Researcher: The target is the bacterial nitrogen regulatory protein P-II: MNEIKLHPLKKLEIILQGEHREFATDLLDRAGVKGYTIIGNLSGKGAHGMYEGHLMFNEDDVLIMIIAAVPPSLFDSLLEGFLPFFEAHSGVILVSDIQVGRLVKFMG

The starting binder is a nanobody, numbered sequentially along its chain: QVQLVESGGGLVRTGGSLRLSCAASGSTSSIYFHKWYRQAPGLQREWIATITAGGHAAYASSVEGRFTGSRENEETVYLYLNNLEPEDTAVYYCEVLLQGSRPGYWGQGTQVTVSS

Folding the sequences together gives this model.
């Protein structure tokens, strides 16, 4: 091994109401995204007011974040799915350019 | 090549219901989603619903609770319009996006007219 290589990907942080979780995960799955992490029990403030965290006896979180590192080639189709949704619903998709050291984990 | 045919539009009274359909044909083996839009005269096209390949739907807030989208199969989706109001009068368009492909394909639209 003569050299450590980093590989460019897009990191997506998708923040939305938990009732839309399956809509979001189906878009990710069908685009070919190989993995993502869902974080529940979130609180925050948006332009439309405060968001509440997960209630003890409620299976659905009020607010969730989905984190995925995706190949840039999938990015535009994912945006076509998510952007109209976020013009009508609370939430946001945050995009960062990142580099990763173990590309195979994110490609499959 | 993908062709889309919207149908089911028509004239209906306030409070009425319609079922719109969008049928895709041609090279449709990898449909990623269907979307519904509408456009009233003189206004910008408004996103109404997205129906994912797995049949999950999301809606614009202006129609949520009144409109329901469903997937019949890979090529065909429906949009059920309930409790229609005159403000829902528009041409309704369907868009389909194929997985890994851009731009999407559009139909010619179907007119919905809601009378008082």
């Amino acid at each position: 091994m003569n050299e450590i290589k980093l590989h460019p990907l897009k990191k997506l942080e998708i923040i939305l109401q938990g009732e839309h979780r399956e809509f979001a995960t189906d878009l990710l799955d069908r685009a070919g995204v190989k993995g993502y992490t869902i974080i529940g029990n979130l609180s925050g403030k948006g332009a439309h007011g405060m968001y509440e965290g997960h209630l003890m006896f409620n299976e659905d979180d009020v607010l969730i974040m989905i984190i995925a590192a995706v190949p840039p080639s999938l990015f535009d189709s994912l945006l076509e799915g998510f952007l109209p949704f976020f013009e009508a619903h609370s939430g946001v998709i945050l995009v960062s350019d990142i580099q990763v050291g173990r590309l195979v984990k994110f490609m499959g | 090549q993908v062709q889309l045919v919207e149908s089911g539009g028509g004239l209906v009274r306030t409070g009425g219901s319609l079922r719109l359909s969008c049928a895709a044909s041609g090279s449709t083996s990898s449909i990623y989603f269907h979307k519904w839009y509408r456009q009233a005269p003189g206004l910008q096209r408004e996103w109404i619903a997205t129906i994912t390949a797995g049949g999950h739907a999301a809606y614009a807030s202006s129609v949520e609770g009144r409109f329901t989208g469903s997937r019949e199969n890979e090529e065909t989706v429906y949009l059920y319009l309930n409790n229609l109001e005159p403000e829902d009068t528009a041409v309704y368009y369907c868009e389909v996006l194929l997985q890994g492909s851009r731009p999407g394909y559009w139909g010619q639209g179907t007119q919905v007219t809601v009378s008082s």

How does it sit?

Modeller: Every structure and outcome here is a computed estimate, not a measurement. The nanobody lies across two helical stretches of the target. In CDR1, Tyr32 rests among target Leu27, Arg30, Ala31 and Ser77, while Lys35 forms a salt bridge with target Glu80. CDR2 covers target Phe23 and Asp26, and framework Trp47 lies against target Pro84, Phe85 and Ala88. CDR3 reaches target Arg30, Asp76 and Glu80.

Researcher: The first mutant changes binder Phe33 to Leu and Gln99 to Ile. Phe33 lies against target Glu80 and Gly81, and Gln99 hydrogen-bonds to the target's Arg30 backbone. How well does it bind?

Modeller: Probably better than before, so it becomes the incumbent and both changes carry forward. Leu33 only grazes target Leu27 and Gly81, while Ile99 packs against Arg30. New backbone hydrogen bonds join binder Ser29 and Ile31 to target Arg30, and Gly100 to target Ser77. The loops may settle more snugly, though neither change can take sole credit.

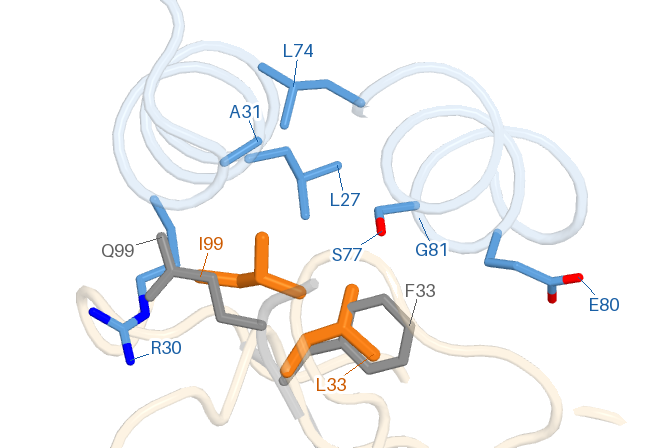
Phe33 to Leu and Gln99 to Ile near target Leu27, Arg30 and Glu80, with old side chains gray, new ones orange and target residues blue. Dashes in these pictures mark polar contacts in a single prediction; the text counts only contacts that most of the models share.

Researcher: Now Ser30 to Gly, Tyr32 to Arg and Tyr59 to Trp. Ser30 brushes target Arg30, Tyr32 fills the Leu27 patch and bonds to that residue's backbone, and Tyr59 makes a backbone hydrogen bond with target His89. Does binding go down?

Modeller: Yes, sharply in the prediction, and no reliable pose emerges. Arg32 would bring positive charge to a largely nonpolar patch beside target Arg30, which is one plausible cause.

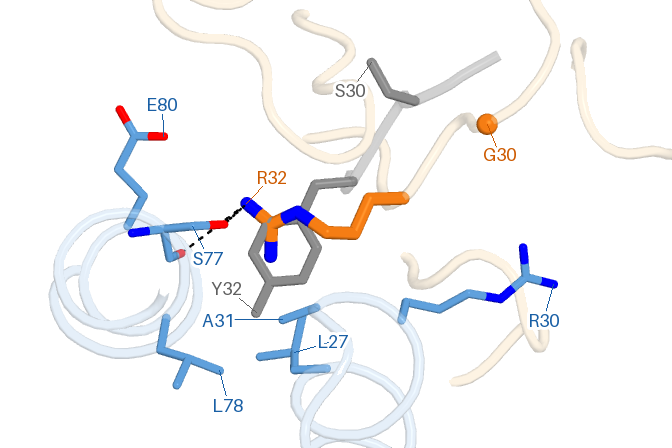
Tyr32 to Arg and Ser30 to Gly, with target Leu27, Arg30 and Ser77.

Researcher: Assume Ser29 to Trp, Thr50 to Val and Arg102 to Tyr. Ser29 has its backbone bond to target Arg30, Thr50 touches target Phe23, and Arg102 bridges target Asp76 and Glu80. Is binding predicted to drop?

Modeller: Yes, it is predicted to drop. Val50 still meets Phe23, but Trp29 only skims Arg30, and Tyr59 loses its bond to target His89. Tyr102 bonds to the backbone of target Asp76 and Ser77, which may not repay the lost interactions.

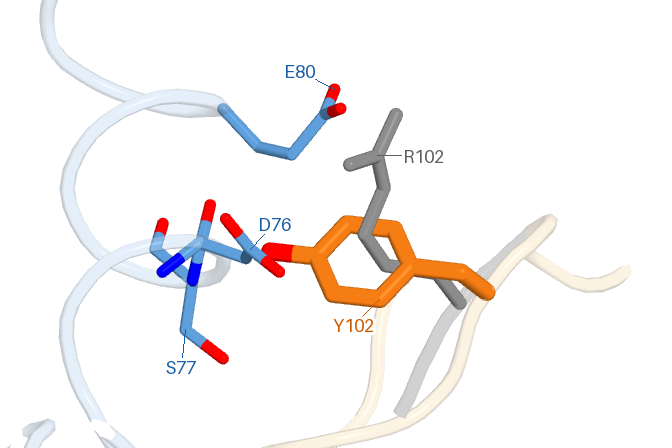
Arg102 to Tyr, with target Asp76, Ser77 and Glu80.

Researcher: Ile31 bonds through its backbone to target Arg30, and Ala58 sits against target Phe23 and Phe85. After Ile31 to Leu and Ala58 to Ser, how is binding?

Modeller: Probably far weaker. Neither new residue holds a stable contact, and Ser29 loses its backbone bond. A hydroxyl may be unwelcome between two aromatic rings, though Leu31 could share the blame.

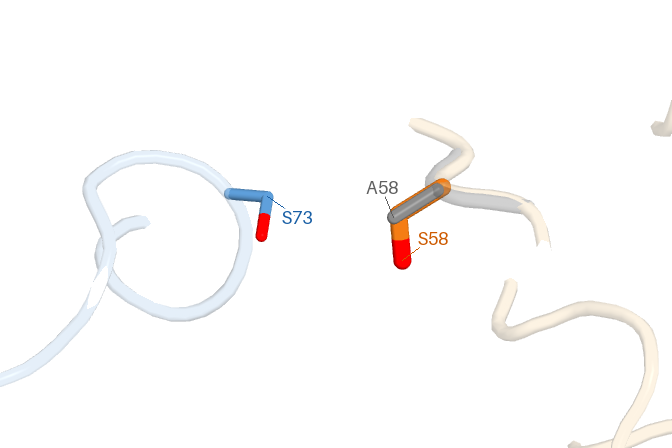
Ala58 to Ser, with target Ser73 and the old binder laid onto the new pose.

Researcher: His56 lies against target Glu22, Phe23 and Asp26, near Ala58 on its two phenylalanines. With His56 to Arg and Ala58 to Trp, does binding fall?

Modeller: Yes, the predicted fall is large, with no dependable pose. Arginine might seem suited to those acidic neighbors, but tryptophan probably cannot fit where a methyl group sat.

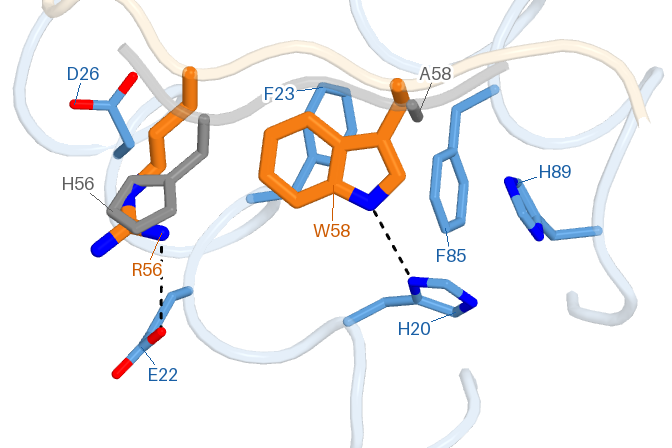
Ala58 to Trp and His56 to Arg, with target Glu22, Phe23, Asp26 and Phe85.

Researcher: Suppose Tyr32 to Phe and Arg102 to Lys, at the target's Leu27 patch and its Asp76 and Glu80 pair respectively. Is a drop expected?

Modeller: No, binding is predicted to stay level, and the incumbent stands. Phe32 keeps the packing and adds target Leu78, while Lys102 finds no lasting partner. This suggests that the tyrosine's hydrogen bond and the arginine's salt bridges are dispensable when this patch is well filled.

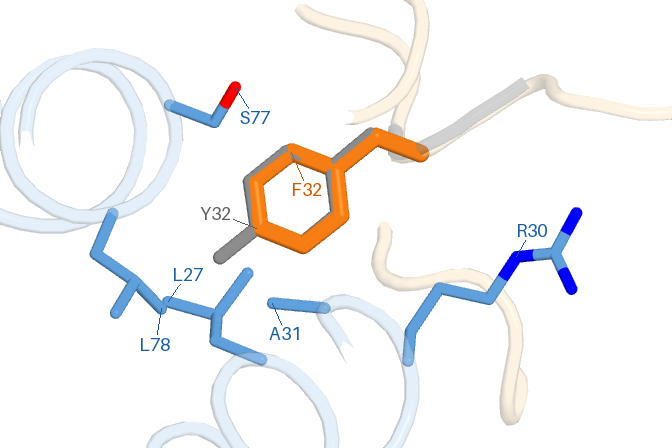
Tyr32 to Phe, with target Leu27, Arg30, Ala31, Ser77 and Leu78.

Researcher: Take Tyr32 to Met, Thr50 to Arg and Arg102 to Thr. The originals touch the target's Leu27 patch, Phe23 and acidic pair, in that order. How does it bind?

Modeller: Probably much less well, and it cannot be placed with confidence. A long, charged Arg50 against Phe23 is a reasonable suspect, but the changes cannot be separated.

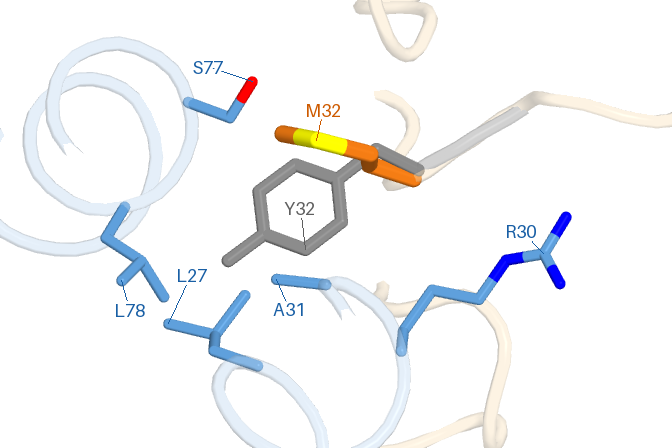
Tyr32 to Met, laid onto the earlier pose, with target Leu27, Arg30 and Ser77.

Researcher: With Tyr32 to Glu at that same patch, and Arg102 to Pro at the acidic pair, does binding go down?

Modeller: Yes, it is modelled as weaker. Glu32 hydrogen-bonds to target Ser77 but abandons Leu27, Arg30 and Ala31. Pro102 touches target Asp76 and Ser77 without any charge pairing. Lost nonpolar cover at position 32 probably contributes.

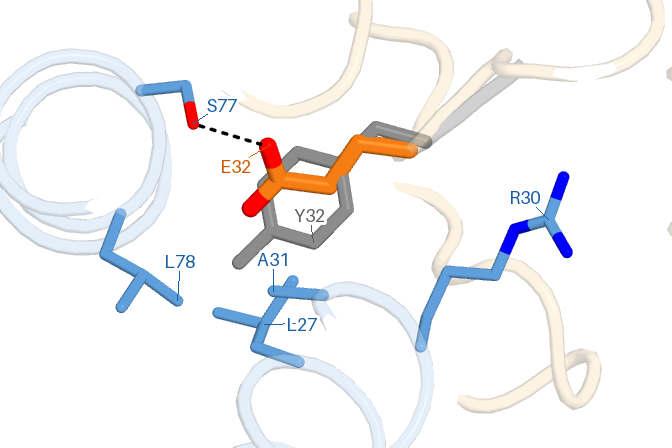
Tyr32 to Glu, with target Leu27, Arg30, Ala31 and Ser77.

Researcher: Assume His56 to Tyr and Ala58 to Lys, where the old residues share target Phe23 and also reach Asp26 and Phe85 respectively. Is binding predicted to drop?

Modeller: Yes, steeply, and no convincing pose appears. Lysine would push both length and charge between the phenylalanines, again suggesting little room at position 58.

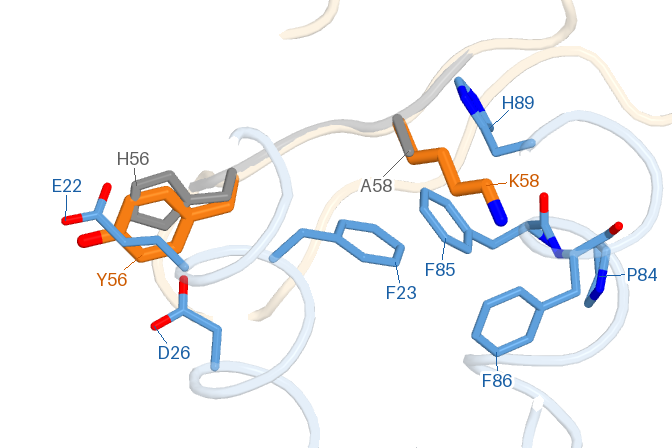
His56 to Tyr and Ala58 to Lys, laid onto the earlier pose, with target Phe23, Asp26 and Phe85.

Researcher: Leu97 rests on target Glu80, and Tyr32 on the Leu27 patch. After Tyr32 to Gln and Leu97 to Lys, how well does it bind?

Modeller: Probably less well. Lys97 gains a salt bridge to Glu80, and Gln32 bonds to target Ser77 and the Leu27 backbone, but packs only against Arg30. The polar gains apparently fail to replace the ring's packing.

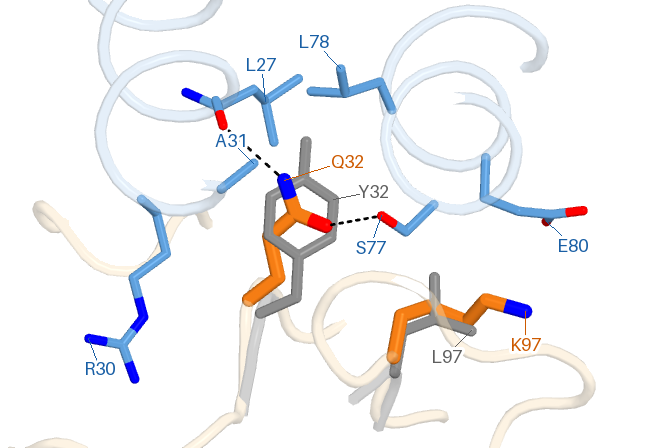
Tyr32 to Gln and Leu97 to Lys, with target Leu27, Arg30, Ser77 and Glu80.

Researcher: Now Leu33 to Phe, Gly54 to Lys and Tyr59 to Leu. Leu33 grazes target Leu27 and Gly81, Gly54 grazes target Asp26, and Tyr59 has its backbone bond to target His89. Does binding decline?

Modeller: No, it is computed to stay level, so the incumbent remains. Phe33 packs against target Leu27, Glu80 and Gly81, Lys54 bridges to target Asp29, and Leu59 keeps the backbone bond. Restoring Phe33 at no net cost hints that Ile99 mattered more in the first mutant.

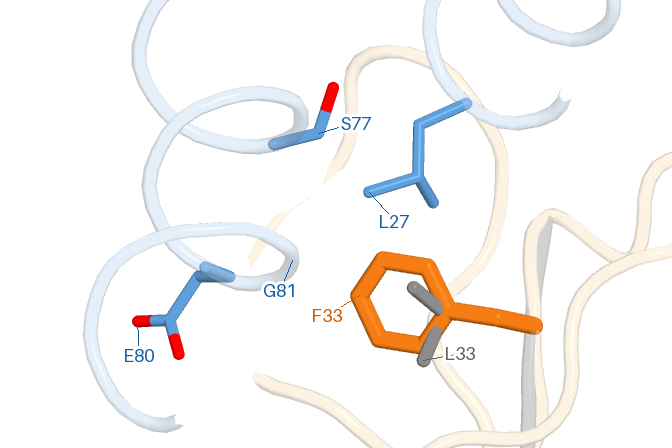
Leu33 to Phe, with target Leu27, Glu80 and Gly81.

Researcher: Assume Ser30 to Asp, Tyr32 to Leu and Ile99 to Gln. All three old residues touch target Arg30, Ser30 only lightly. Is a drop predicted?

Modeller: Yes, a large one. Asp30 finds no stable partner, while Leu32 keeps the packing. Gln99 bonds to the Arg30 backbone, but Ser29 loses its own bond there, and binder Glu95 sits close to like-charged target Glu80. The loops may be seated less well.

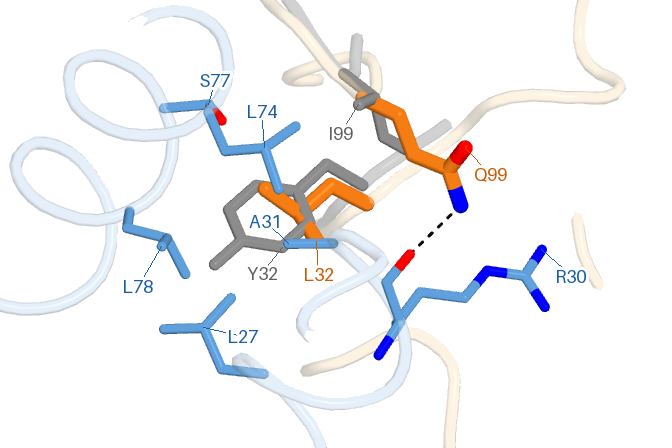
Tyr32 to Leu and Ile99 to Gln, with target Leu27, Arg30 and Ala31.

Researcher: And with only Tyr32 to Leu and Ile99 to Gln, at those same sites around target Arg30, how is binding?

Modeller: Probably far weaker again, so the loss does not require Asp30. Gln99 now bonds to the target's Ala31 backbone, Ser29 again lets go, and Glu95 again nears Glu80. Since Leu32 still covers its patch, losing Ile99 seems the likelier cause.

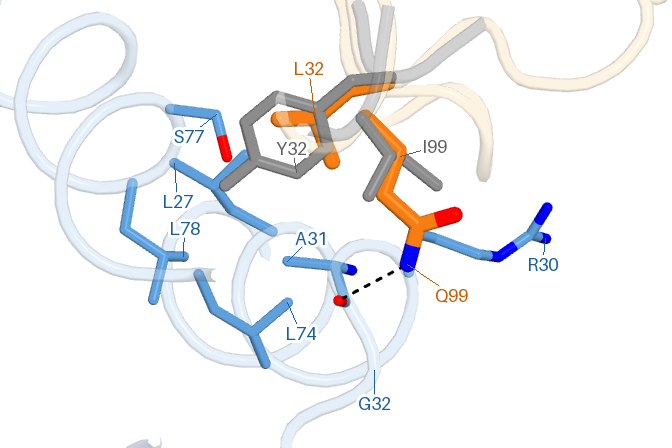
Tyr32 to Leu and Ile99 to Gln, with target Arg30, Ala31 and Gly32.

Researcher: Consider Ser29 to Ala, Ile99 to Tyr and Arg102 to Lys. Ser29 and Ile99 meet target Arg30, and Arg102 meets the acidic pair. Does binding go down?

Modeller: Yes, in the prediction. Tyr99 shifts to target Ala31 and Leu74, Lys102 merely touches Asp76, and positions 29 and 31 both lose their backbone bonds. A loosened hold on Arg30 may explain it.

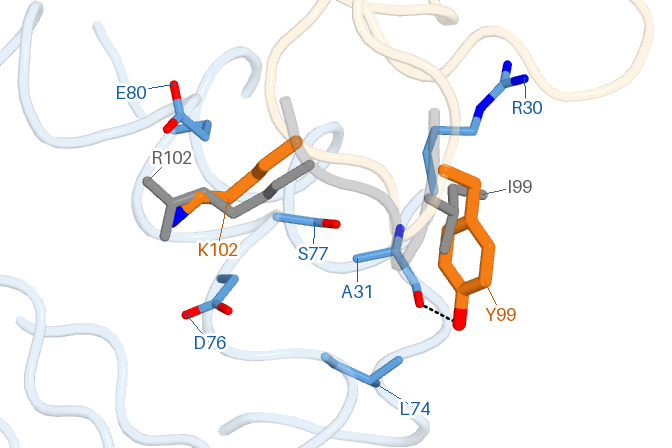
Ile99 to Tyr and Arg102 to Lys, with target Arg30, Ala31, Leu74 and Asp76.

Researcher: Suppose Ile31 to Trp, Ala57 to Val and Ala58 to Gly. Ile31 has its backbone bond to target Arg30, Ala57 skims target Phe23, and Ala58 packs against Phe23 and Phe85. Is binding expected to drop?

Modeller: No, it is expected to hold level, leaving the incumbent in place. Trp31 keeps the bond, which needs no particular side chain. Val57 and Gly58 touch the aromatic surface only lightly, so position 58 seems to tolerate shrinking.

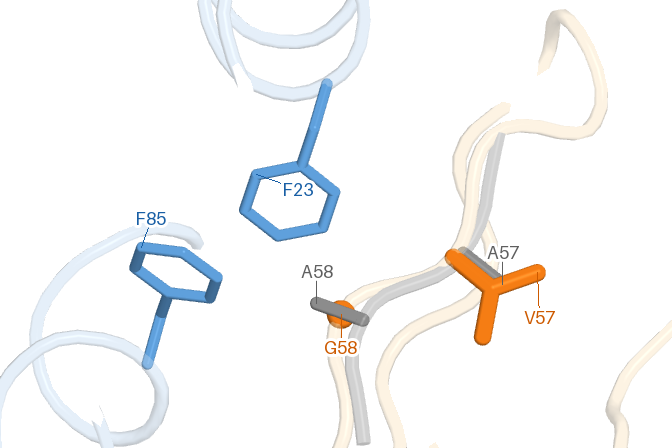
Ala58 to Gly and Ala57 to Val, with target Phe23 and Phe85.

Researcher: Leu97 contacts target Glu80, Ile99 target Arg30, and Arg102 the acidic pair. After Leu97 to Asp, Ile99 to Thr and Arg102 to Gly, how well does it bind?

Modeller: Probably far less well. Asp97 puts negative charge beside Glu80, Thr99 hardly reaches Arg30, and Gly102 has no steady contact. Ser29 and Ile31 lose their backbone bonds too. Repulsion and lost packing plausibly add up.

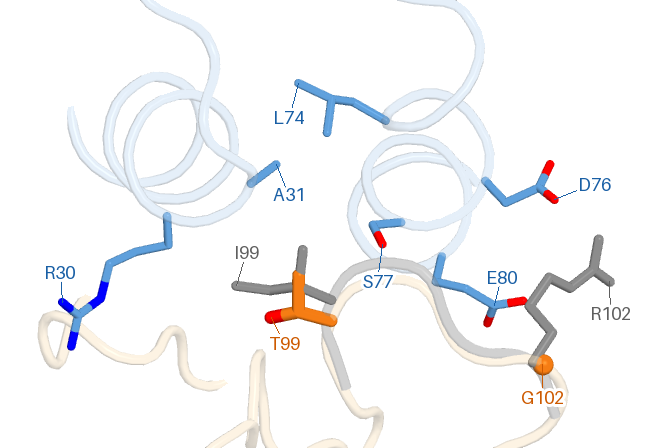
Ile99 to Thr and Arg102 to Gly, with target Arg30, Asp76 and Glu80.

Researcher: Take Tyr32 to Gln, Lys35 to Asn and Ile99 to Ala. Tyr32 and Ile99 pack around target Arg30, while Lys35 binds both the charge and backbone of target Glu80. Does binding fall?

Modeller: Yes, the modelled fall is large. Gln32 keeps the Leu27 backbone bond but packs less, Ala99 makes only glancing contact, and Asn35 loses Glu80. Both sides of the interface probably weaken together.

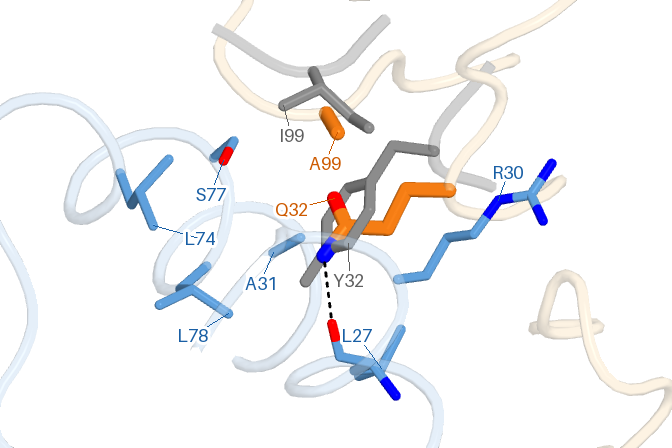
Tyr32 to Gln and Ile99 to Ala, with target Leu27, Arg30 and Ala31.

Researcher: Assume Tyr32 to Leu, Ala53 to His and Ala57 to Ser. Tyr32 fills the Leu27 patch, Ala53 touches target Arg30, and Ala57 skims target Phe23. Is binding predicted to drop?

Modeller: No, it is predicted to rise, and all three changes enter the new incumbent. Leu32 covers the patch, His53 packs against Arg30, and Ser57 stays marginal. Leu33 gains target Leu27 and Ile99 gains Ala31, although Arg102 loses its Asp76 salt bridge. Closer packing around Arg30 may be responsible. Leucine's success here also points to Gln99 in the earlier losses.

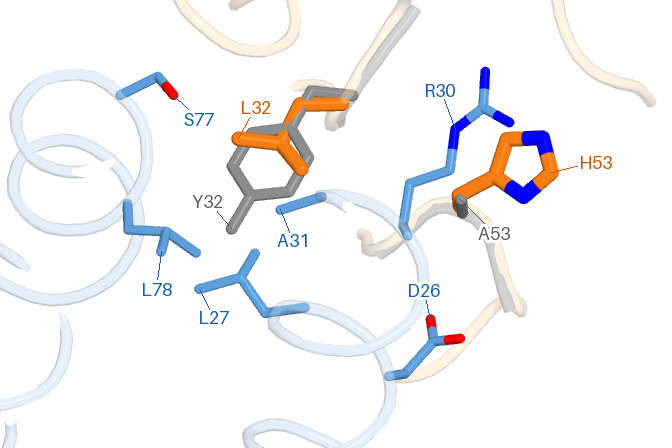
Tyr32 to Leu and Ala53 to His, with target Leu27, Arg30 and Ala31.

Researcher: From there, Ser30 to Thr, Leu32 to Lys and His53 to Ile. Ser30 brushes target Arg30, and the other two pack against it. How is binding?

Modeller: Probably much weaker, with no trustworthy pose. Like arginine earlier, Lys32 would place positive charge in the nonpolar patch beside Arg30, though it is not tested alone.

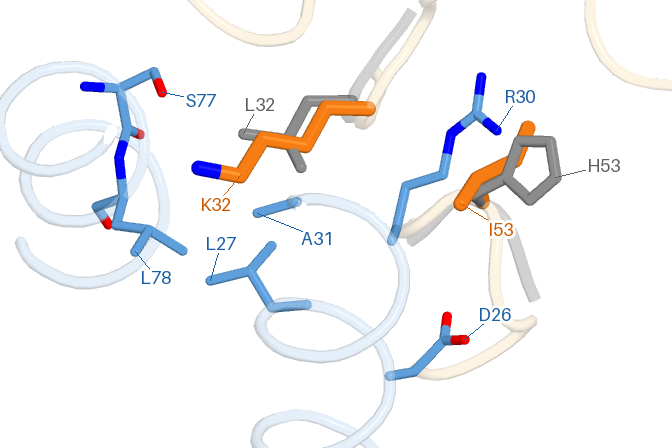
Leu32 to Lys and His53 to Ile, laid onto the earlier pose, with target Leu27 and Arg30.

Researcher: Which design is best overall?

Modeller: The incumbent carrying Leu32, Leu33, His53, Ser57 and Ile99: QVQLVESGGGLVRTGGSLRLSCAASGSTSSILLHKWYRQAPGLQREWIATITHGGHSAYASSVEGRFTGSRENEETVYLYLNNLEPEDTAVYYCEVLLIGSRPGYWGQGTQVTVSS

It is predicted to bind better than the start, with moderate confidence in its interface.

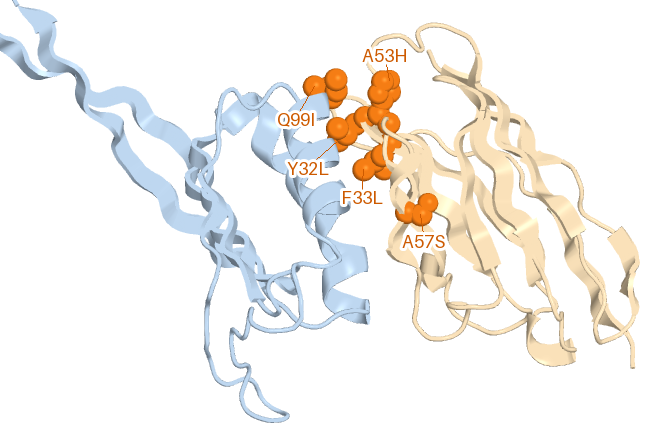
The final complex, with the target pale blue, the binder pale orange and the changed side chains as orange spheres.

Researcher: What does this target want from a binder?

Modeller: The predictions favor nonpolar packing around target Leu27, Arg30 and Ala31. That means Leu or an aromatic residue at binder position 32, Ile at 99, and intact backbone bonds from 29 and 31, with His53 fitting alongside. They favor keeping Lys35 and Leu97 at target Glu80, while Arg102 seems more negotiable. The target's Phe23 and Phe85 surface suits Ala or Gly at binder position 58, with Trp47 and Thr50 nearby.

They disfavor charged or strongly polar replacements at 32, smaller or polar ones at 99, bulk at 50 or 58, and an acid facing Glu80. Since the changes come in groups, each preference remains an inference.